The target was the transferrin-binding protein-like solute binding protein from Rhizobium meliloti.

Target sequence: MGAFSLGSETAKADVPTSSTATFKGTAGGIYVDTVGYDVMSADAALDVDFGDNTARFRTNNTRLEAGGTAANLDMSGKLDIAAGGLSGNIATADQSMSGTVDGRFYGSGAQEVGGTFDLKGNNATMVGGYGTVKQP

Starting minibinder: DWKEELKKEFKELLKKAKKKKKEKEARRVEKLLKVLKKARKLLERMRKESGGSPAGREMIQKLSELMREVFVNELEKLEEKVDQ

Predicted starting complex, target first:
């Protein structure tokens, strides 16, 4: 959760308005289904278009601490940017869960994004947080 | 502190499940207790790393509430199965 330690929320006036950026980092949380309970981790990324006020959230290399590799739980979805925040709908790669993701920009010049996700499916739930850092 | 309250409830449910010889349910409660401990550590780490800003505190509180709902729902499901 490195992005969560990165300082002040970016003020609205400091959010770029006409460029694109890629943010990369990590996600972590808990996963529950009818079989068991587990801790999840993944690589997280956002592809942000400040000109369109949109972003695409994605995770890769999802793993369950006890269950191992879980690429079927990789998440993706489109987010809208408004008032310095991000929000949108996401689903897992296997479509077994869907839900919401939110985020905020941190640092001068919007150097970082952090937020939460909350997905539900038939007899399954995944909730967690993510943190990412702007790439060169 | 909802995490301590739920820990007590899961421990009580574990004792009830074992007394009623509900072994499948007892194993699920044991697994849930382990995940609860790890969720607690995750939230504590996030608080140390990001709790210095208002936005970071809001995010941590939202995640804490989301996790609480998950554990409460699981407690209710397991209580029903143990009581059957």
């Amino acid at each position: 959760m490195g992005a969560f330690s990165l300082g002040s929320e970016t003020a609205k006036a400091d959010v770029p308005t006409s460029s694109t950026a890629t943010f990369k980092g990590t996600a972590g949380g808990i996963y529950v289904d009818t079989v068991g309970y587990d801790v999840m981790s993944a690589d997280a990324a956002l592809d942000v278009d400040f000109g369109d006020n949109t972003a695409r959230f994605r995770t890769n290399n999802t793993r369950l601490e006890a269950g191992g590799t879980a690429a079927n739980l990789d998440m993706s979805g489109k987010l809208d940017i408004a008032a310095g925040g991000l929000s949108g709908n996401i689903a897992t790669a296997d479509q077994s869960m869907s839900g919401t993701v939110d985020g905020r920009f941190y640092g001068s010049g919007a150097q970082e994004v952090g937020g939460t996700f909350d997905l539900k499916g038939n007899n399954a739930t995944m909730v967690g947080g993510y943190g990412t850092v702007k790439q060169p | 502190d909802w995490k301590e309250e739920l820990k007590k409830e899961f421990k009580e449910l574990l004792k009830k499940a074992k007394k009623k010889k509900k072994e499948k349910e007892a194993r699920r409660v044991e697994k849930l207790l382990k995940v609860l401990k790890k969720a607690r550590k995750l939230l504590e780490r996030m608080r140390k790393e990001s709790g210095g800003s208002p936005a970071g505190r809001e995010m941590i509180q939202k995640l804490s509430e989301l996790m609480r709902e998950v554990f409460v729902n699981e407690l209710e499901k397991l209580e029903e199965k143990v009581d059957q």

All structures here were modelled, and the effects on binding were predicted from those models rather than measured.

The first mutant, M67→L in binder helix 3, was a poorer predicted binder than the starting design, which remained the baseline. Both side chains rested against the target's I30. Leucine is branched and less flexible than methionine, but the unchanged contact left the drop unexplained.

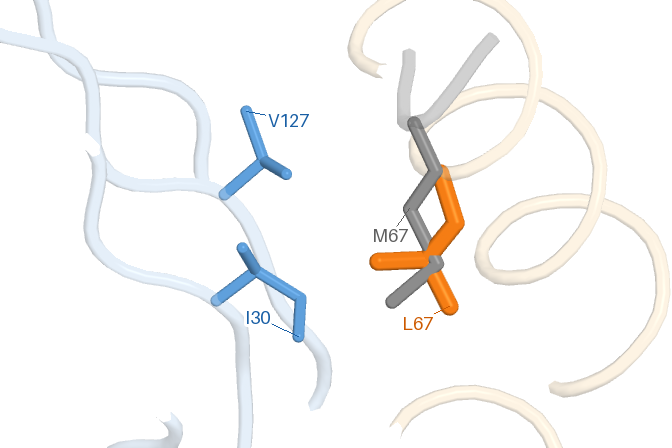
M67→L with target I30 and V127, showing the old side chain in gray, the new one in orange and target residues in blue. Each close-up shows one of several predicted models, with close polar atoms joined by dashes; the text follows the consensus of the predictions, so the two can differ.

M46→L, in helix 2, made neither a better nor a poorer predicted binder. Neither residue kept up a contact with the target, so this hydrophobic swap probably had little to act on. It was not kept.

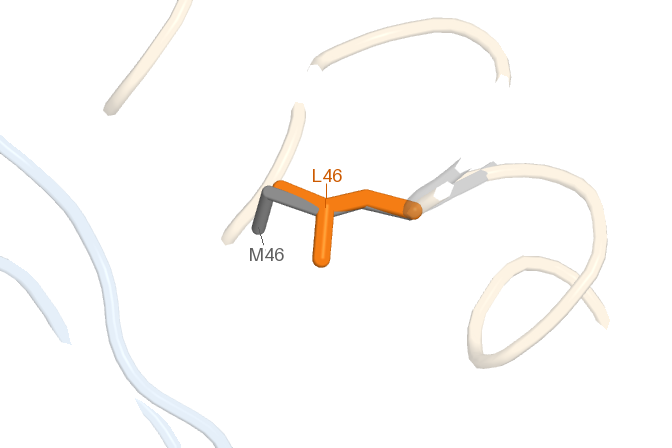
M46→L with the old binder laid onto the new pose and no target residue close enough to draw.

With L78→P in helix 3, the design became a far poorer predicted binder. The leucine had only grazed target Y37, and proline made no lasting contact. However, binder R28 lost its hydrogen bonds to the target's Y37 and T34 backbone. Proline cannot donate a helical hydrogen bond, so it may have distorted the helix and disturbed the interface indirectly.

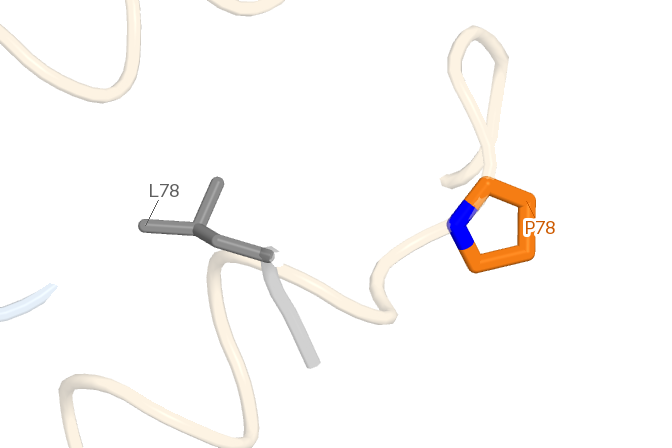
L78→P with the old binder superimposed on the new pose and no target residue within drawing range.

E74→M, also in helix 3, gave a poorer predicted binder. Methionine still lay against target V32 and Y37 but lacked glutamate's hydrogen bond to the tyrosine. Binder R28 lost its hold on that tyrosine too. These losses apparently outweighed a new contact between binder M46 and target G129.

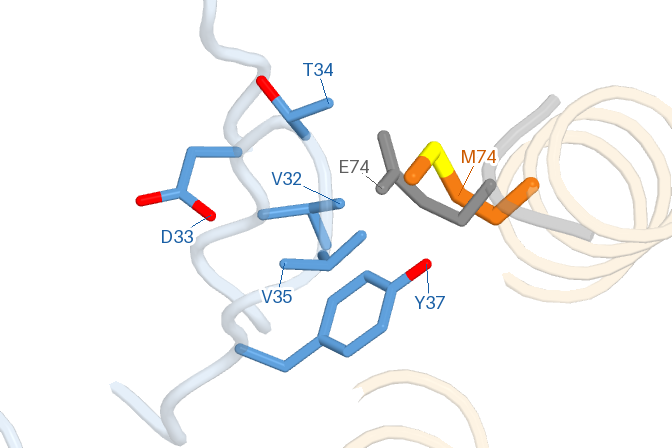
E74→M beside target V32, D33, T34, V35 and Y37.

The helix 2 mutant E49→A was a better predicted binder and became the baseline. Neither side chain touched the target consistently, though binder M46 now settled against target G129. The benefit was presumably indirect, perhaps from removing a negative charge or from alanine's preference for helices.

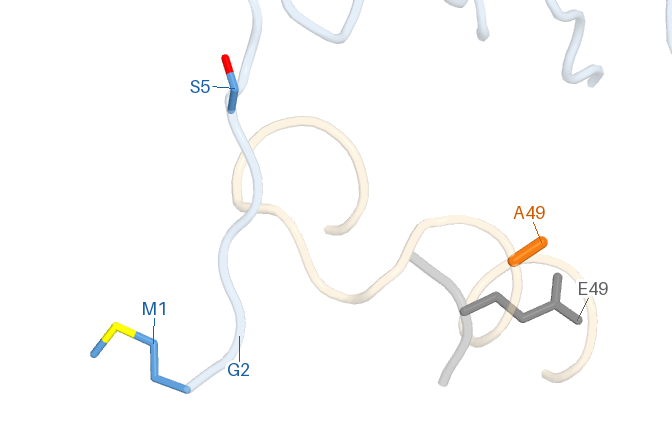
E49→A with target M1, G2 and S5.

Combining K31→Q/L32→N/M67→V produced a much poorer predicted binder. In helix 2, Q31 touched target G36 and Y37 but lost the lysine's hydrogen bond to the Y37 backbone. N32 kept the leucine's contact with that tyrosine and added a hydrogen bond, while V67 stayed on target I30. Placing polar asparagine against an aromatic ring may have been costly, but this mutant could not separate the three effects.

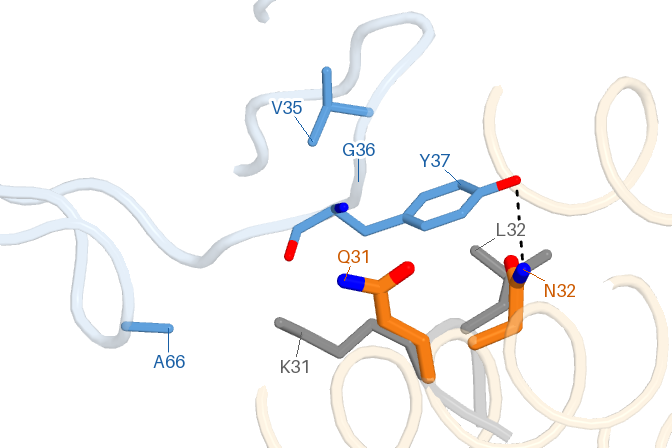
K31→Q/L32→N near target V35, G36, Y37 and A66.

V70→L/E74→L, both in helix 3, was a poorer predicted binder than the baseline. Position 70 moved from target I30 and V127 to I30, V32 and T125. L74 still touched target V32 and Y37, without the hydrogen bond to the latter. Binder M67 and F71 both came away from target I30, so crowding by the larger L70 may have contributed alongside the missing bond.

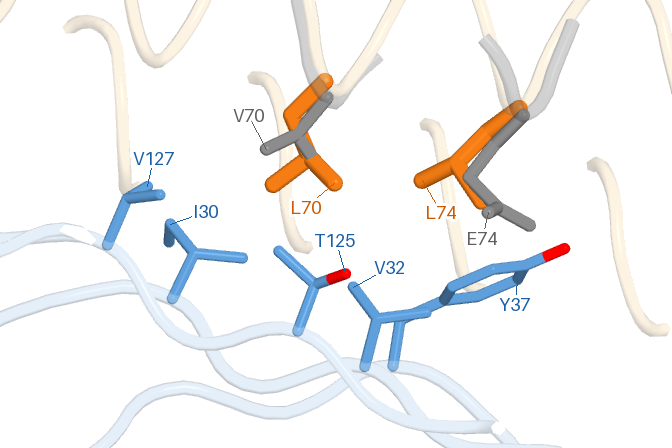
V70→L/E74→L among target I30, V32, Y37, T125 and V127.

Next came G56→K/L63→V in helix 3, a better predicted binder. Where glycine had hardly reached target Y106, lysine lay against it and formed a salt bridge with target E112. Lysine suits such a spot because it has a hydrocarbon stem and a charged tip. V63 kept the contact with target G128 and added T116. Binder K62 also reached T116, and binder M67 reached target G29. Both mutations were carried forward, with their separate contributions unknown.

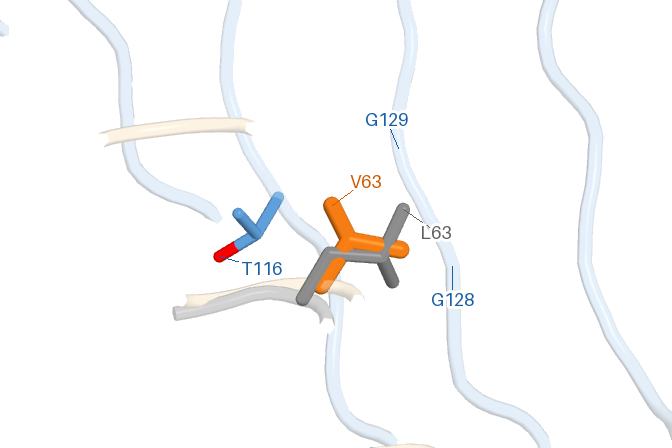
L63→V with target T116, G128 and G129.

On its own, M67→V was about as good a predicted binder as the new baseline, and methionine was retained. Valine held on to target I30 but not G29. Binder V70 and F71 lost I30, while binder A39 gained it and M46 reached target G28, so the changes may have cancelled. This hinted that the earlier triple mutant had suffered at positions 31 or 32, although the baseline had since changed.

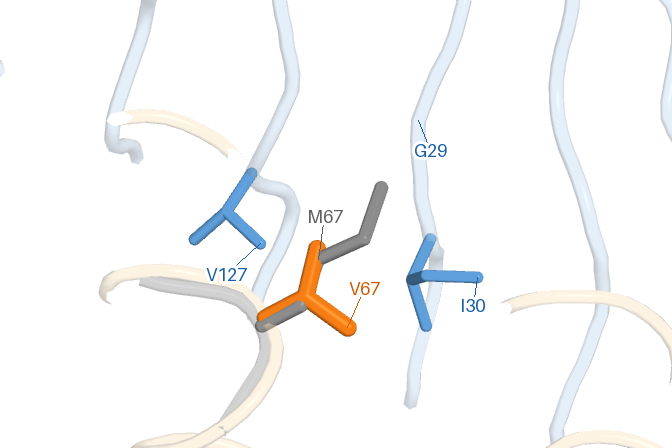
M67→V next to target G29, I30 and V127.

L32→E/E74→K turned out to be a far poorer predicted binder. E32 gave up the leucine's contact with target Y37, and K74 lost that tyrosine as well, merely brushing target V32 and D33. Binder R28 shed its hydrogen bonds to Y37 and to the target backbone at D33 and V35. The patch around the tyrosine seemed to have loosened, through either mutation or both.

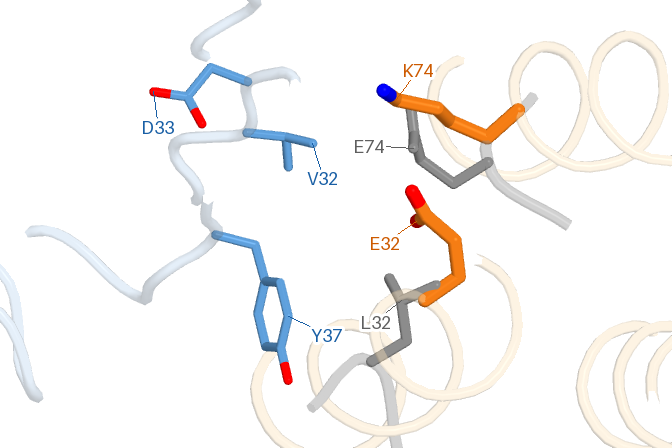
L32→E/E74→K with target V32, D33 and Y37.

The helix 2 combination R28→K/V35→L/M46→F yielded a better predicted binder, and all three mutations entered the baseline. L35 met target I30, Y37 and D38, as valine had, but with a larger side chain. F46 covered target G28 as well as G129. Glycines leave a strand's backbone exposed, which can suit a flat aromatic ring.

K28 still touched target Y37 but made none of arginine's hydrogen bonds to it or to the backbone of D33, T34 and V35. Binder E74 also lost the tyrosine. Fuller hydrophobic packing plausibly outweighed these losses, though no single mutation could be credited.

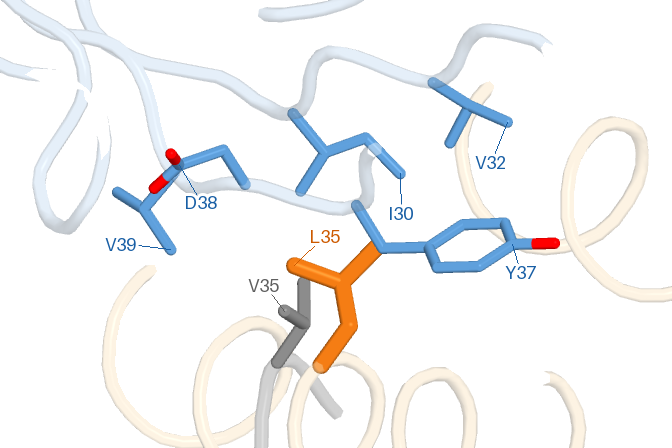
V35→L among target I30, V32, Y37, D38 and V39.

L32→I left the design an equivalent predicted binder and was not adopted. Isoleucine sat against target Y37 as leucine had, and binder E74 regained contact with that residue. The position appeared to accept either branching pattern in a hydrophobic side chain of this size.

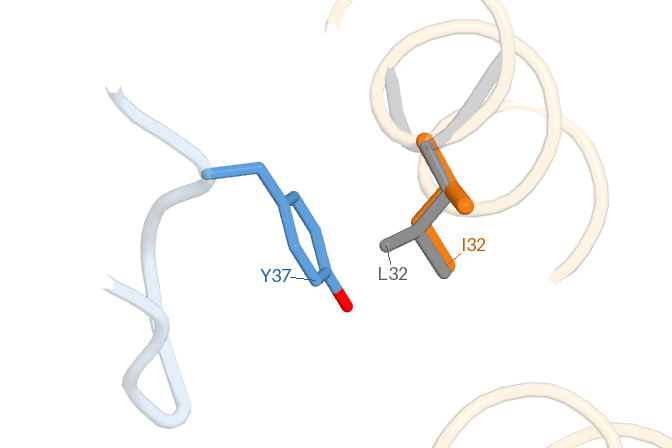
L32→I beside target Y37.

With V63→T, the result was a comparable predicted binder, and valine stayed. Threonine kept target G128 but lost T116. It has nearly the shape of valine, which may be why its hydroxyl was tolerated.

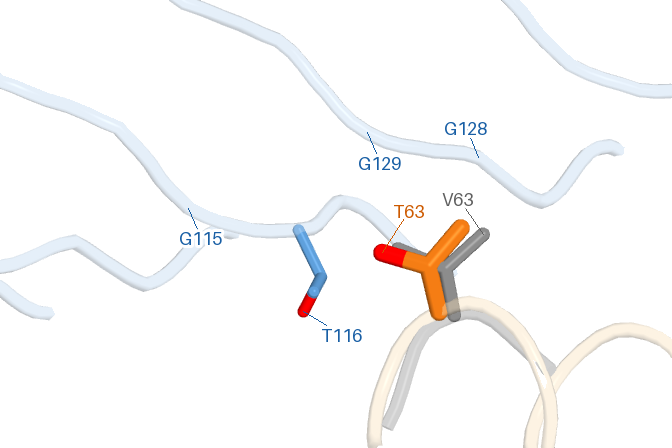
V63→T with target G115, T116, G128 and G129.

F46→M/K62→R/L66→M was no better or poorer as a predicted binder, so the baseline stood. M46 touched the same two target glycines as phenylalanine, and R62 preserved both the salt bridge to target D102 and the contact with T116. In helix 3, M66 added target T116 to the leucine's partners, D118 and V127. Each swap conserved charge or hydrophobicity, and the result suggested that a ring at position 46 was not essential.

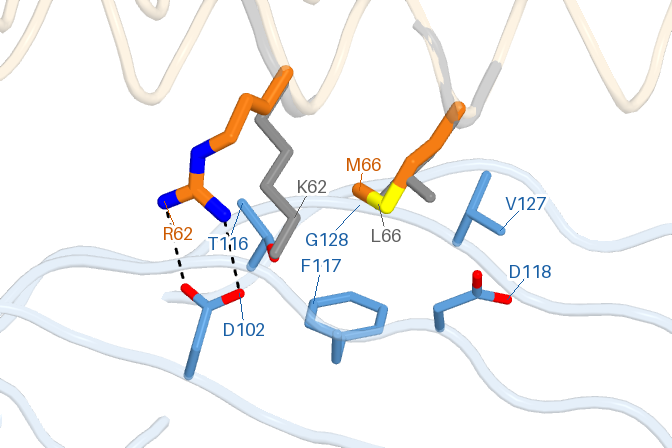
K62→R/L66→M near target D102, T116, F117, D118, V127 and G128.

The mutant L35→A/A55→G/K62→I was a much poorer predicted binder. Alanine only skimmed target Y37, where leucine had spanned I30, Y37 and D38. I62 kept target T116 but could not pair with D102. In helix 3, G55 traded packing against target Y106 for a backbone hydrogen bond to it. Lost bulk, the missing salt bridge and glycine's flexibility could each have contributed, and binder E74's renewed hydrogen bond to target Y37 did not make up the difference.

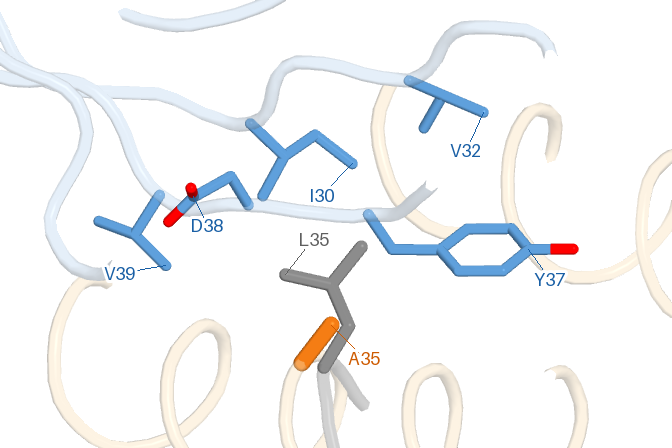
L35→A with target I30, V32, Y37, D38 and V39.

Made alone, L32→E gave a far poorer predicted binder. Glutamate still touched target Y37 and formed a backbone hydrogen bond to it, but the binder shifted on the target. Binder K28 lost target Y37, L35 lost target D38, and K62 lost its salt bridge to target D102. Given the isoleucine and asparagine mutants, the likely reading was that position 32 needed a nonpolar side chain against the tyrosine.

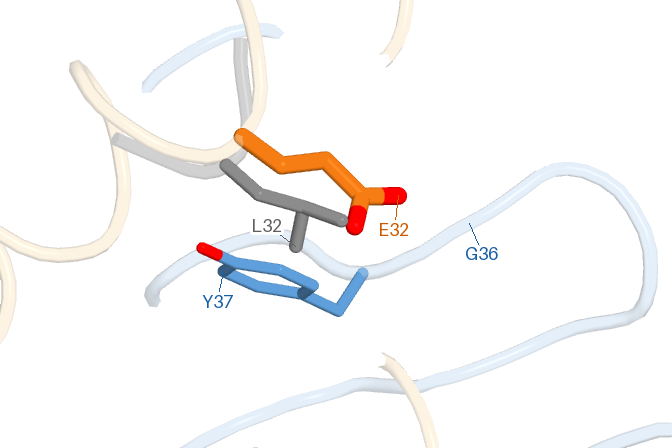
L32→E near target G36 and Y37, with the old binder laid onto the new pose.

The best design overall carried R28→K/V35→L/M46→F/E49→A/G56→K/L63→V and was a far better predicted binder than the starting one, with a confidently modelled interface.

Final sequence: DWKEELKKEFKELLKKAKKKKKEKEARKVEKLLKLLKKARKLLERFRKASGGSPAKREMIQKVSELMREVFVNELEKLEEKVDQ

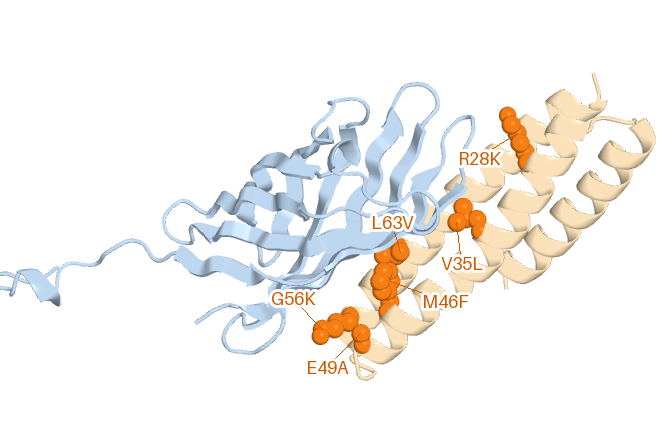
The whole final complex, with the target pale blue, the binder pale orange and side chains that differ from the start as orange spheres.

For this target, the predictions favored two helices laying hydrophobic side chains across its strands. Binder helix 2 did best with leucine or isoleucine at 32 against target Y37, leucine at 35 spanning target I30 and Y37, and phenylalanine or methionine at 46 over target G28 and G129. In helix 3, M59 and a compact valine or threonine at 63 covered more of the glycine-rich surface, while L66, M67, V70 and F71 gathered around target I30 and V127.

Around that core, the favored designs paired positive binder side chains with target acids: K38 with E65, K56 with E112, and lysine or arginine at 62 with D102. Alanine was preferred to glutamate at binder position 49. Glutamate was best left at 74, although its hydrogen bond, like those of R28, was absent from the best design. The predictions argued against glutamate at 32, leucine at 67 and proline at 78, and, on the evidence of combined mutants only, against asparagine at 32, shrinking 35 or removing the charge at 62.